Side-chain changes in a minibinder against a Priestia SH3b domain-containing protein

The starting design is a 70-residue, three-helix minibinder that rests mainly through its first and third helices on an SH3b domain-containing protein from Priestia, at a site made largely of strands.

Target sequence: MKTITKSISVLALAAGFTFSSLSGTLPFTHEQTASAAEKINAPFSVYEVTANVLNIRSKPSTQGKILDTLRKKDQIEVVKFVNADWAAIKIIGGTGYISTSYLMKVPSTVHTAANLNLRTGPSTSNKVVTTIPKGKSVSFLAWGYSKDNKLSFDWAFVEYNGFKGYVSTSYLQLPTYR

Starting binder sequence: MKEELKKKFDKYHKAFVEGKLEEYSLEEFEKDFKEYMKDYTEEDEYEYGPEVAVLIDIKNAFKKLKKEKK

Backbone model:
């Protein structure tokens, strides 16, 4: 079994990002948070192939010509999702298409950038379960949600030492987009 | 993105995070997702690409649950 990343294109997303600008918590008057929104768009566009063989096709359809294949455990950056069933990836010479049914978001072990609280819910008003020291590894399980139950990239659902809970993404070392 | 579909997706996402997807239908989720993507444009991708990636993760979580029941 091999893990081969067929795409180098973490590069293809908007450049350069800082943690410090994540913010559902900043006032409306500061536009440095545009970098944080773009960072959220970027860090987890890498997927692992779960099928033994996954065809890369010329069209987002099973009628598309097979251009190449991926193997189980290969990691690939998805440029975009064309629809619920097809993802676009960069290949030499253009764009290829792969079925979304055989992709798993790369399980992320991310490090804490500061001491941070692991909480029972995705808000600073939720009870603290434990405090995670700076520089520790956590498993990133999902993006969180806001108090009004809307998807929010300001919170992550993580696992640390057998505890699952919510942390502010401001204090995670998320992959940077060059 | 239609407001009604966005509200459904927020419910699916919260259920996914809380481990409650078995209370929801994969078939209804797929119908809603296909409806959302029906008129999805390049401009929509620029604005909502990260949210669509979350929906893909939810779809795959549903499929994993369905396989595990068998």
């Amino acid at each position: 079994m091999k893990t081969i990343t067929k795409s180098i294109s973490v590069l293809a997303l908007a450049a350069g990002f800082t943690f410090s600008s994540l913010s559902g918590t900043l006032p409306f008057t500061h536009e440095q948070t545009a970098s944080a929104a773009e960072k959220i768009n970027a860090p987890f566009s890498v997927y692992e192939v779960t099928a033994n063989v996954l065809n890369i096709r010329s069209k987002p359809s099973t009628q598309g010509k097979i251009l190449d294949t991926l193997r189980k455990k290969d990691q690939i950056e998805v440029v975009k999702f064309v629809n619920a069933d097809w993802a676009a990836i960069k290949i030499i010479g253009g764009t290829g298409y792969i079925s979304t049914s055989y992709l798993m978001k790369v399980p992320s072990t991310v490090h804490t950038a500061a001491n941070l609280n692991l909480r029972t819910g995705p808000s600073t008003s939720n009870k603290v379960v434990t405090t995670i020291p700076k520089g520790k590894s956590v498993s990133f399980l999902a993006w969180g949600y806001s108090k009004d139950n809307k998807l929010s990239f300001d919170w992550a659902f993580v696992e640390y030492n057998g505890f699952k809970g919510y942390v502010s993404t401001s204090y995670l070392q998320l992959p940077t987009y060059r | 993105m239609k407001e009604e579909l966005k509200k459904k997706f927020d419910k699916y996402h919260k259920a996914f995070v809380e481990g409650k997807l078995e209370e929801y239908s994969l078939e209804e989720f797929e119908k809603d997702f296909k409806e959302y993507m029906k008129d999805y444009t390049e401009e929509d991708e620029y604005e909502y690409g990260p949210e669509v990636a979350v929906l893909i993760d939810i779809k795959n979580a549903f499929k994993k649950l369905k396989k595990e029941k068998k």

All structures and shifts in binding described here are computed, not measured. On binder helix 1, Asp10 and His13 hydrogen-bond to the target backbone, and Val17 lies against the target's Tyr145, Phe157 and Tyr166. On helix 3, Val52, Ala53 and Ile56 gather around target Phe81, while Asp57 forms a salt bridge with target Lys105. Each round alters the baseline, the best binder so far, and its changes are kept only if they improve on it.

Round 1 makes D10S and K59R. Asp10 touches target Lys150 and bonds to the Leu151 backbone, while Lys59 engages target Ala84 and Asp85. The prediction is a regression from the baseline. The pose shifts, Ser10 bonds to the Lys150 backbone instead, and binder Lys14 loses target Asn149. Arg59 adds a bond to target Thr100, which may not offset a looser helix 1.

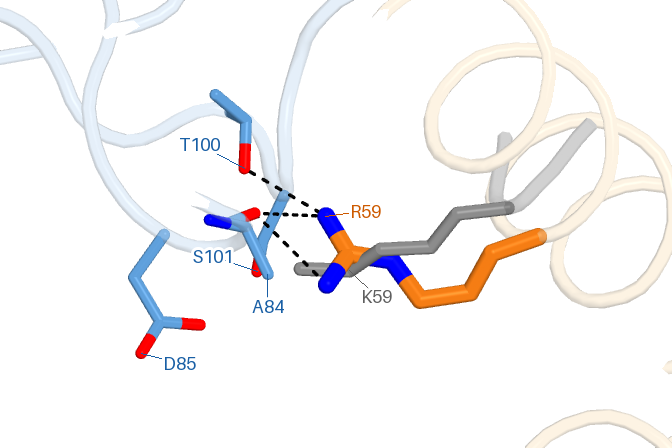
K59R with target Ala84, Asp85 and Thr100, showing the old side chain in gray, the new in orange and target residues in blue. Only one of the repeated predictions is pictured each time, with dashes for its possible hydrogen bonds; the text follows the consensus of the predictions, so the two can differ.

Round 2 makes K7E and P50R. Lys7 has no steady contact, and Pro50 rests on target Phe153. The variant is predicted to bind better, and it becomes the baseline. Arg50 keeps Phe153 and also reaches target Lys39, while Glu7 stays unengaged and binder Lys59 loses its salt bridge. A longer reach or the removal of a helical proline may help, but neither change is tested alone.

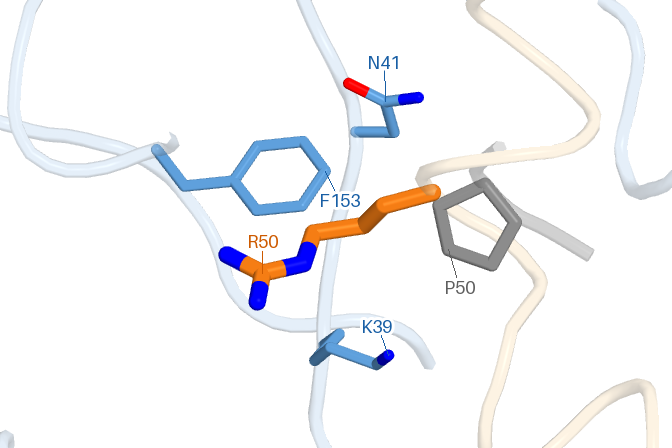
P50R with target Lys39, Asn41 and Phe153.

Round 3 combines D10A, E45W and Y48I. Asp10 holds the target's Leu151 backbone, Glu45 touches target Lys80, and Tyr48 has no steady partner. Modelled recognition of the target is far poorer. Trp45 adds target Phe81, but the pose moves and Ala10 merely touches target Asn149. Alanine's inability to make a side-chain hydrogen bond is a plausible cost.

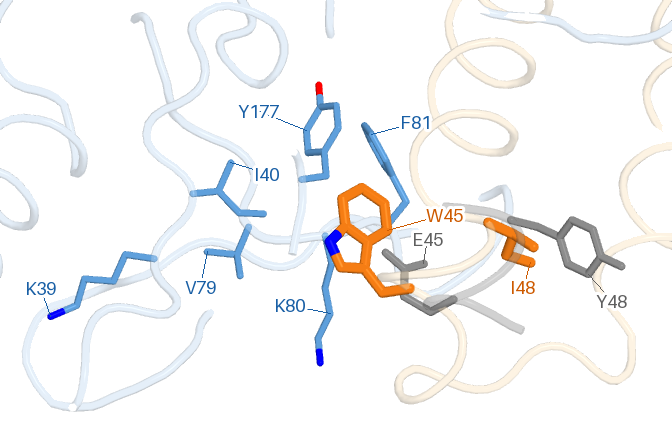
E45W and Y48I with target Lys39, Ile40, Lys80 and Phe81.

Round 4 applies D10S and E45R to the same partners of target Leu151 and Lys80. The computed effect on binding is strongly unfavorable. Ser10 bonds to the backbone of target Asn149 instead of Leu151. Arg45 gains a backbone bond to target Val82 but brings its positive charge near Lys80, so repulsion may contribute.

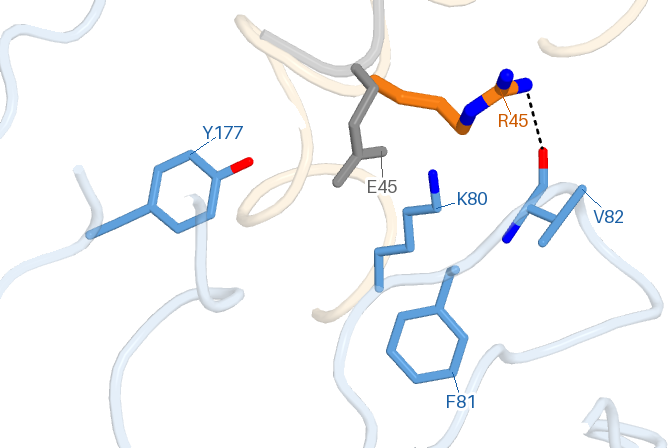
E45R with target Lys80, Phe81 and Val82.

Round 5 pairs D10S with M37E, changing the partner of target Leu151 and a helix 2 methionine that touches target Asn83. Predicted affinity is sharply lowered. In a shifted pose, Ser10 makes no hydrogen bond to the target, Glu37 touches target Ala84, and bonds to target Thr100 and Ser101 disappear. Both main helices thus seem to lose anchoring.

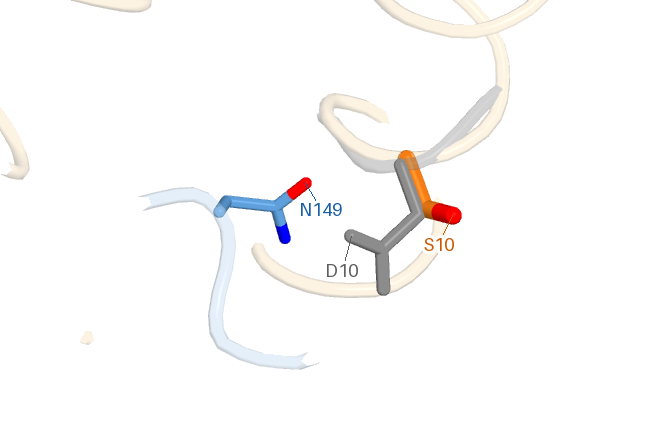
D10S with target Asn149, the old binder laid onto the new pose.

Round 6 makes V17R and R50K. Val17 sits against the target's three aromatic rings, and Arg50 touches target Lys39 and Phe153. The prediction is a large regression. The variant cannot be placed reliably, so its contacts are unknown, though a long, charged arginine may fit poorly where a compact valine sat.

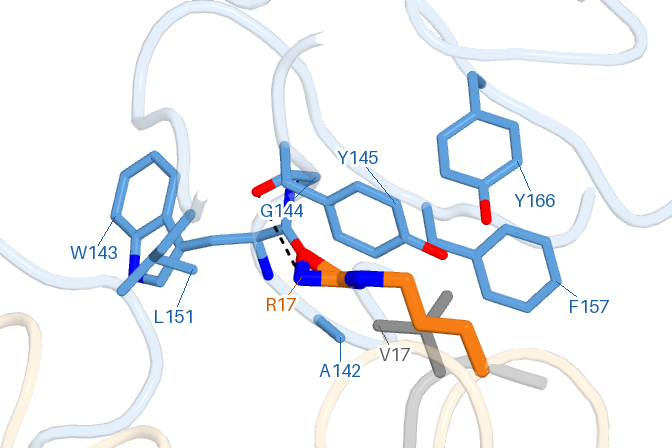
V17R with target Tyr145, Phe157 and Tyr166.

Round 7 makes D10S and V54F. Both original residues contact target Leu151, and Val54 also meets target Trp143. The variant is expected to be a far worse binder than the baseline. No dependable pose emerges. Phenylalanine may crowd the interface, but D10S also appears in earlier losses.

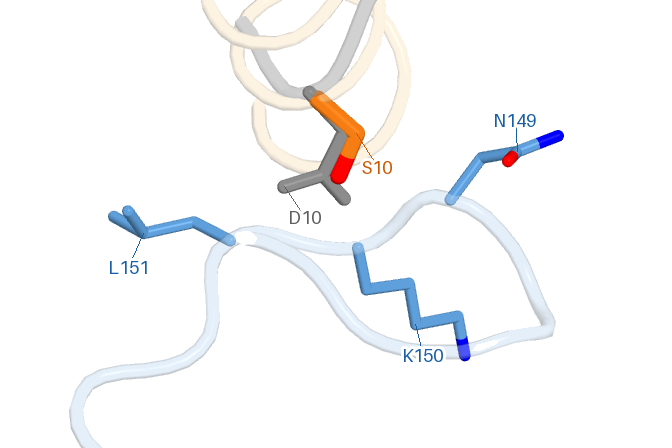
D10S with target Asn149, Lys150 and Leu151, the variant laid onto the baseline pose.

Round 8 combines D10S, V17I and R50K, at positions facing the target's Leu151, aromatic cluster and Phe153, respectively. Predicted recognition is much poorer. Ser10 bonds to the target backbone at Asn149 and Lys150, and Lys50 trades target Lys39 for Trp143. Binder Ile17 and Glu18 both lose target Tyr145, suggesting that even one extra carbon may disturb the fit.

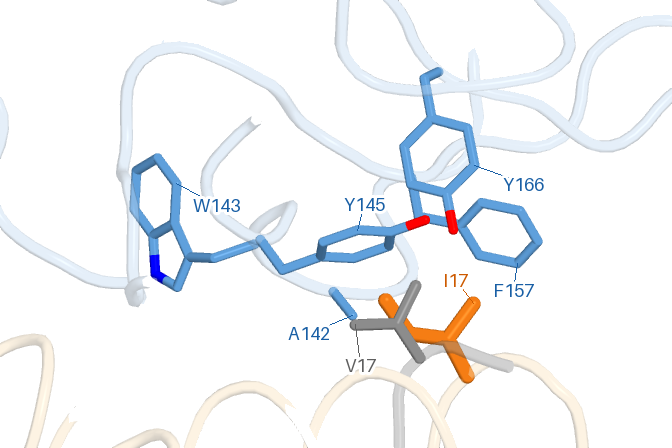
V17I with target Tyr145, Phe157 and Tyr166.

Round 9 makes H13Y and I56L. His13 bonds to the backbone of target Trp143, and Ile56 lies against target Phe81, Ala84 and Thr100. The computed verdict on binding is strongly unfavorable. The pose is uncertain. Tyrosine may be too long to reproduce histidine's bond, and leucine's different branching may alter the packing.

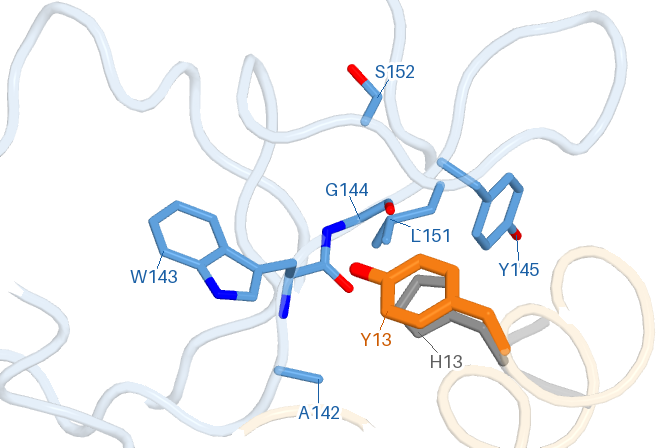
H13Y with target Trp143, Gly144 and Leu151, the variant laid onto the baseline pose.

Round 10 makes V17F, V54I and N60H. The valines meet the target's aromatic cluster and its Trp143 and Leu151, while Asn60 bonds to the backbone of target Leu103. Modelled affinity falls steeply. With no trustworthy placement, crowding at the two enlarged valine positions is only a possible explanation.

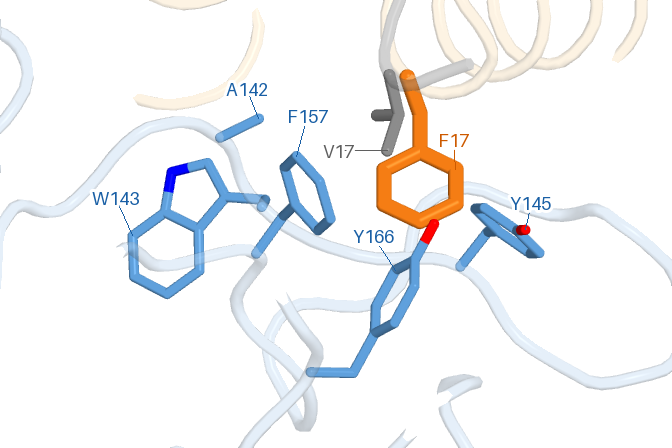
V17F with target Tyr145, Phe157 and Tyr166, the variant laid onto the baseline pose.

Round 11 combines E45R, E47K and K59R. Glu45 touches target Lys80, Glu47 has no steady partner, and Lys59 bonds to target Ala84 and Thr100. Predicted binding is about the same, so the baseline stays. Both new arginines preserve the old contacts, and binder Arg50 adds target Pro43. This tolerance suggests that E45R alone does not explain round 4.

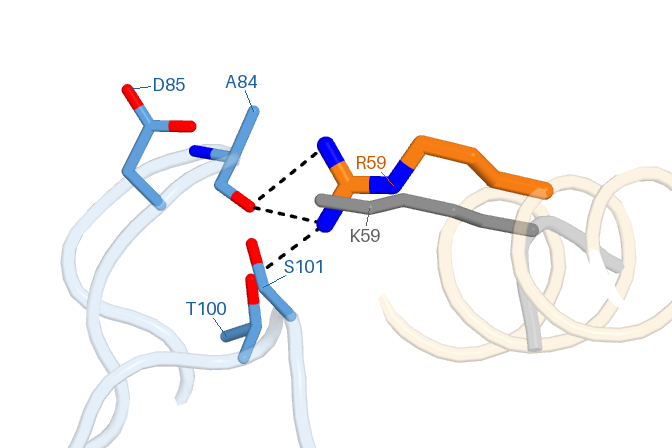
K59R with target Ala84, Asp85 and Thr100.

Round 12 makes F16E and V52S. Phe16 grazes target Leu141 and Ala142, and Val52 rests on target Phe81. The variant is predicted to be a worse binder. Glu16 finds no lasting contact, and Ser52 scarcely reaches Phe81. Both changes remove nonpolar surface, which probably weakens packing.

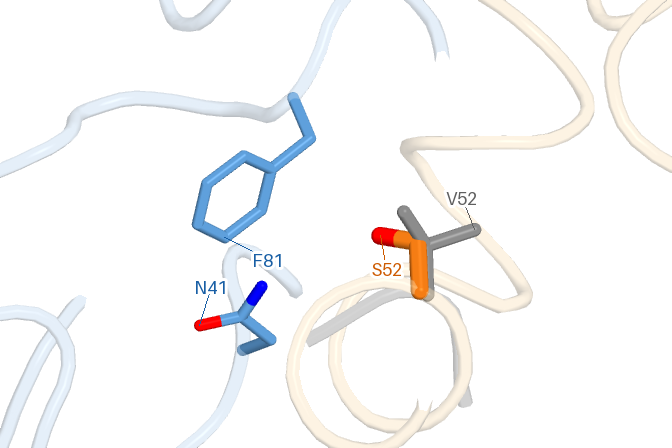
V52S with target Asn41 and Phe81.

Round 13 makes V17Y, V52I and V54Y, enlarging the valines that face the target's aromatic cluster, Phe81 and Leu151, respectively. Computed recognition is far poorer. No reliable complex is available to inspect, but the tyrosines may be too bulky for the helices to settle against the target.

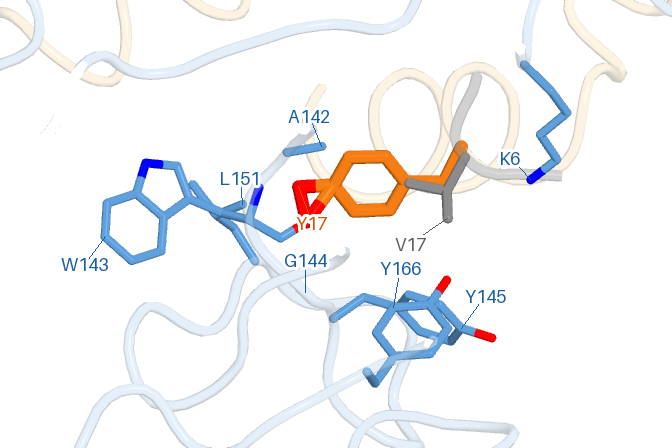
V17Y with target Trp143, Tyr145 and Tyr166.

Round 14 combines Y40V, R50Q and K59R. Tyr40, in a binder loop, brushes target Phe81 and Val82; Arg50 touches target Lys39 and Phe153; Lys59 bonds to target Ala84 and Thr100. The predicted effect is unfavorable. Val40 has no steady contact, Gln50 bonds to the backbone of target Ile40, and Arg59 keeps both bonds. The pose shifts and binder Glu51, Ile56 and Lys63 shed contacts, perhaps outweighing the gains.

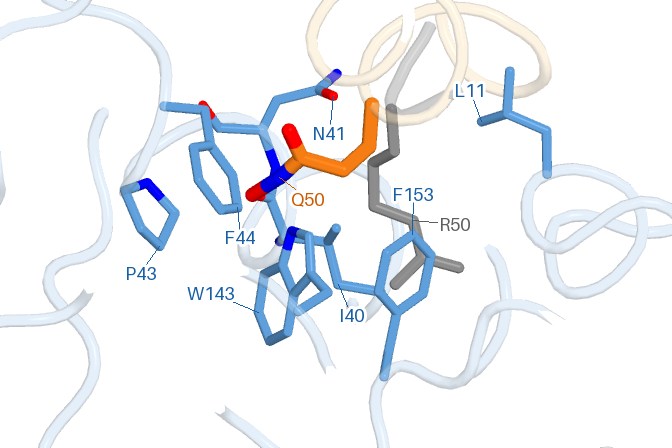
R50Q with target Ile40, Pro43 and Phe153.

Round 15 makes Y46L, V54L and K63T. Tyr46 lacks a steady partner, Val54 meets target Trp143 and Leu151, and Lys63 bonds to target Ser101. Expected affinity is greatly lowered. Leu46 remains unengaged, Leu54 loses Trp143, and Thr63 appears too short to reach Ser101. Either loss could matter.

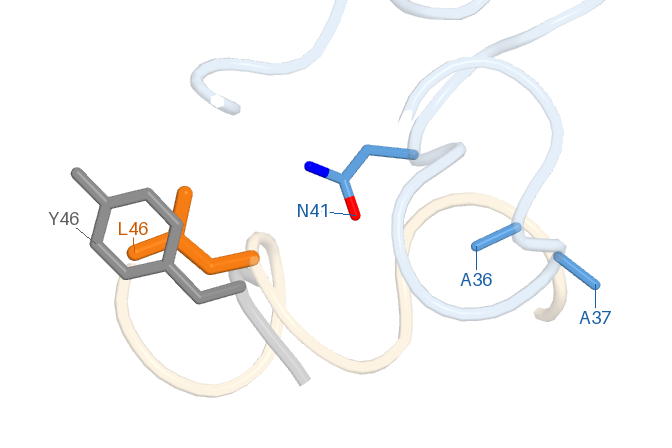
Y46L with target Ala36, Ala37 and Asn41.

Round 16 combines D10W, V54T and N60L. Asp10 and Asn60 bond to the target backbone at Leu151 and Leu103, and Val54 lies on target Trp143 and Leu151. The prediction is a regression. Trp10 and Leu60 touch the target without those bonds, and Thr54 only skims it. Nonpolar contact may be a poor substitute for these polar anchors.

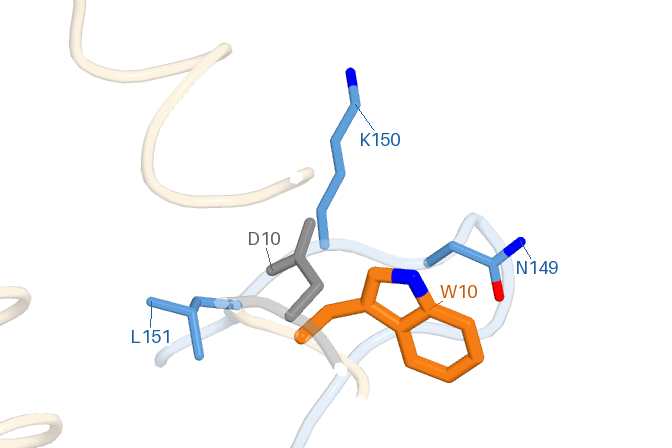
D10W with target Asn149, Lys150 and Leu151.

Round 17 makes F9L, G49Q and K59R. Neither Phe9 nor Gly49 steadily contacts the target, while Lys59 bonds to target Ala84 and Thr100. The variant is predicted to be a better binder, and it becomes the baseline. In a shifted pose, Gln49 lies against target Lys80 and Phe81 and bonds to the Phe81 backbone, Arg59 adds a salt bridge to target Asp85, and Leu9 stays unengaged. A few contacts elsewhere lapse. Since K59R also occurs in neutral and losing variants, Gln49 is a plausible contributor, though it is never isolated.

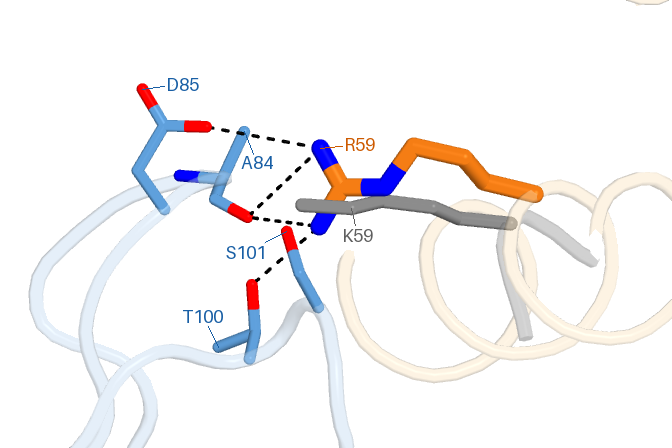
K59R with target Ala84, Asp85, Thr100 and Ser101.

The best design overall comes from round 17. It carries K7E, F9L, G49Q, P50R and K59R, has a confidently modelled interface, and is predicted to bind better than the start.

Final binder sequence: MKEELKEKLDKYHKAFVEGKLEEYSLEEFEKDFKEYMKDYTEEDEYEYQREVAVLIDIRNAFKKLKKEKK

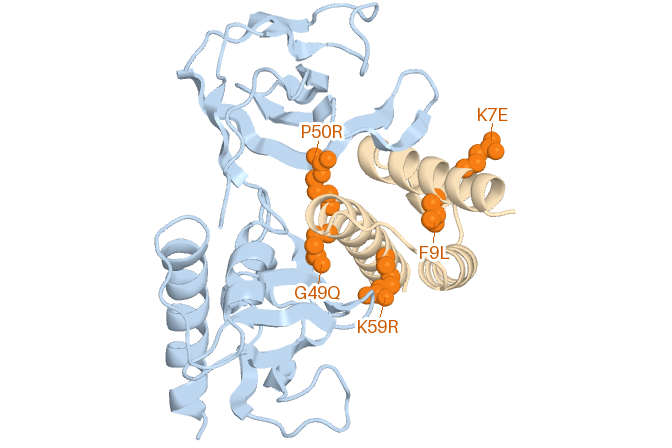
The final complex, with the target in pale blue, the binder in pale orange and side chains that differ from the start as orange spheres.

Because changes always come in groups, preferences at single positions are inferences. The predictions favor compact nonpolar side chains on the target's hydrophobic patches: binder Val17 against Tyr145, Phe157 and Tyr166, binder Val54 against Leu151, and binder Val52 and Ile56 against Phe81. Around these they favor polar groups that reach the target backbone, namely the binder's Asp10, His13, Gln49 and Asn60. Long basic side chains suit binder positions 50, 59 and 63, facing target Phe153, Asp85 and Ser101, respectively. The predictions disfavor combinations that replace the binder's Asp10, enlarge its Val17 or Val54, or make its nonpolar contacts polar.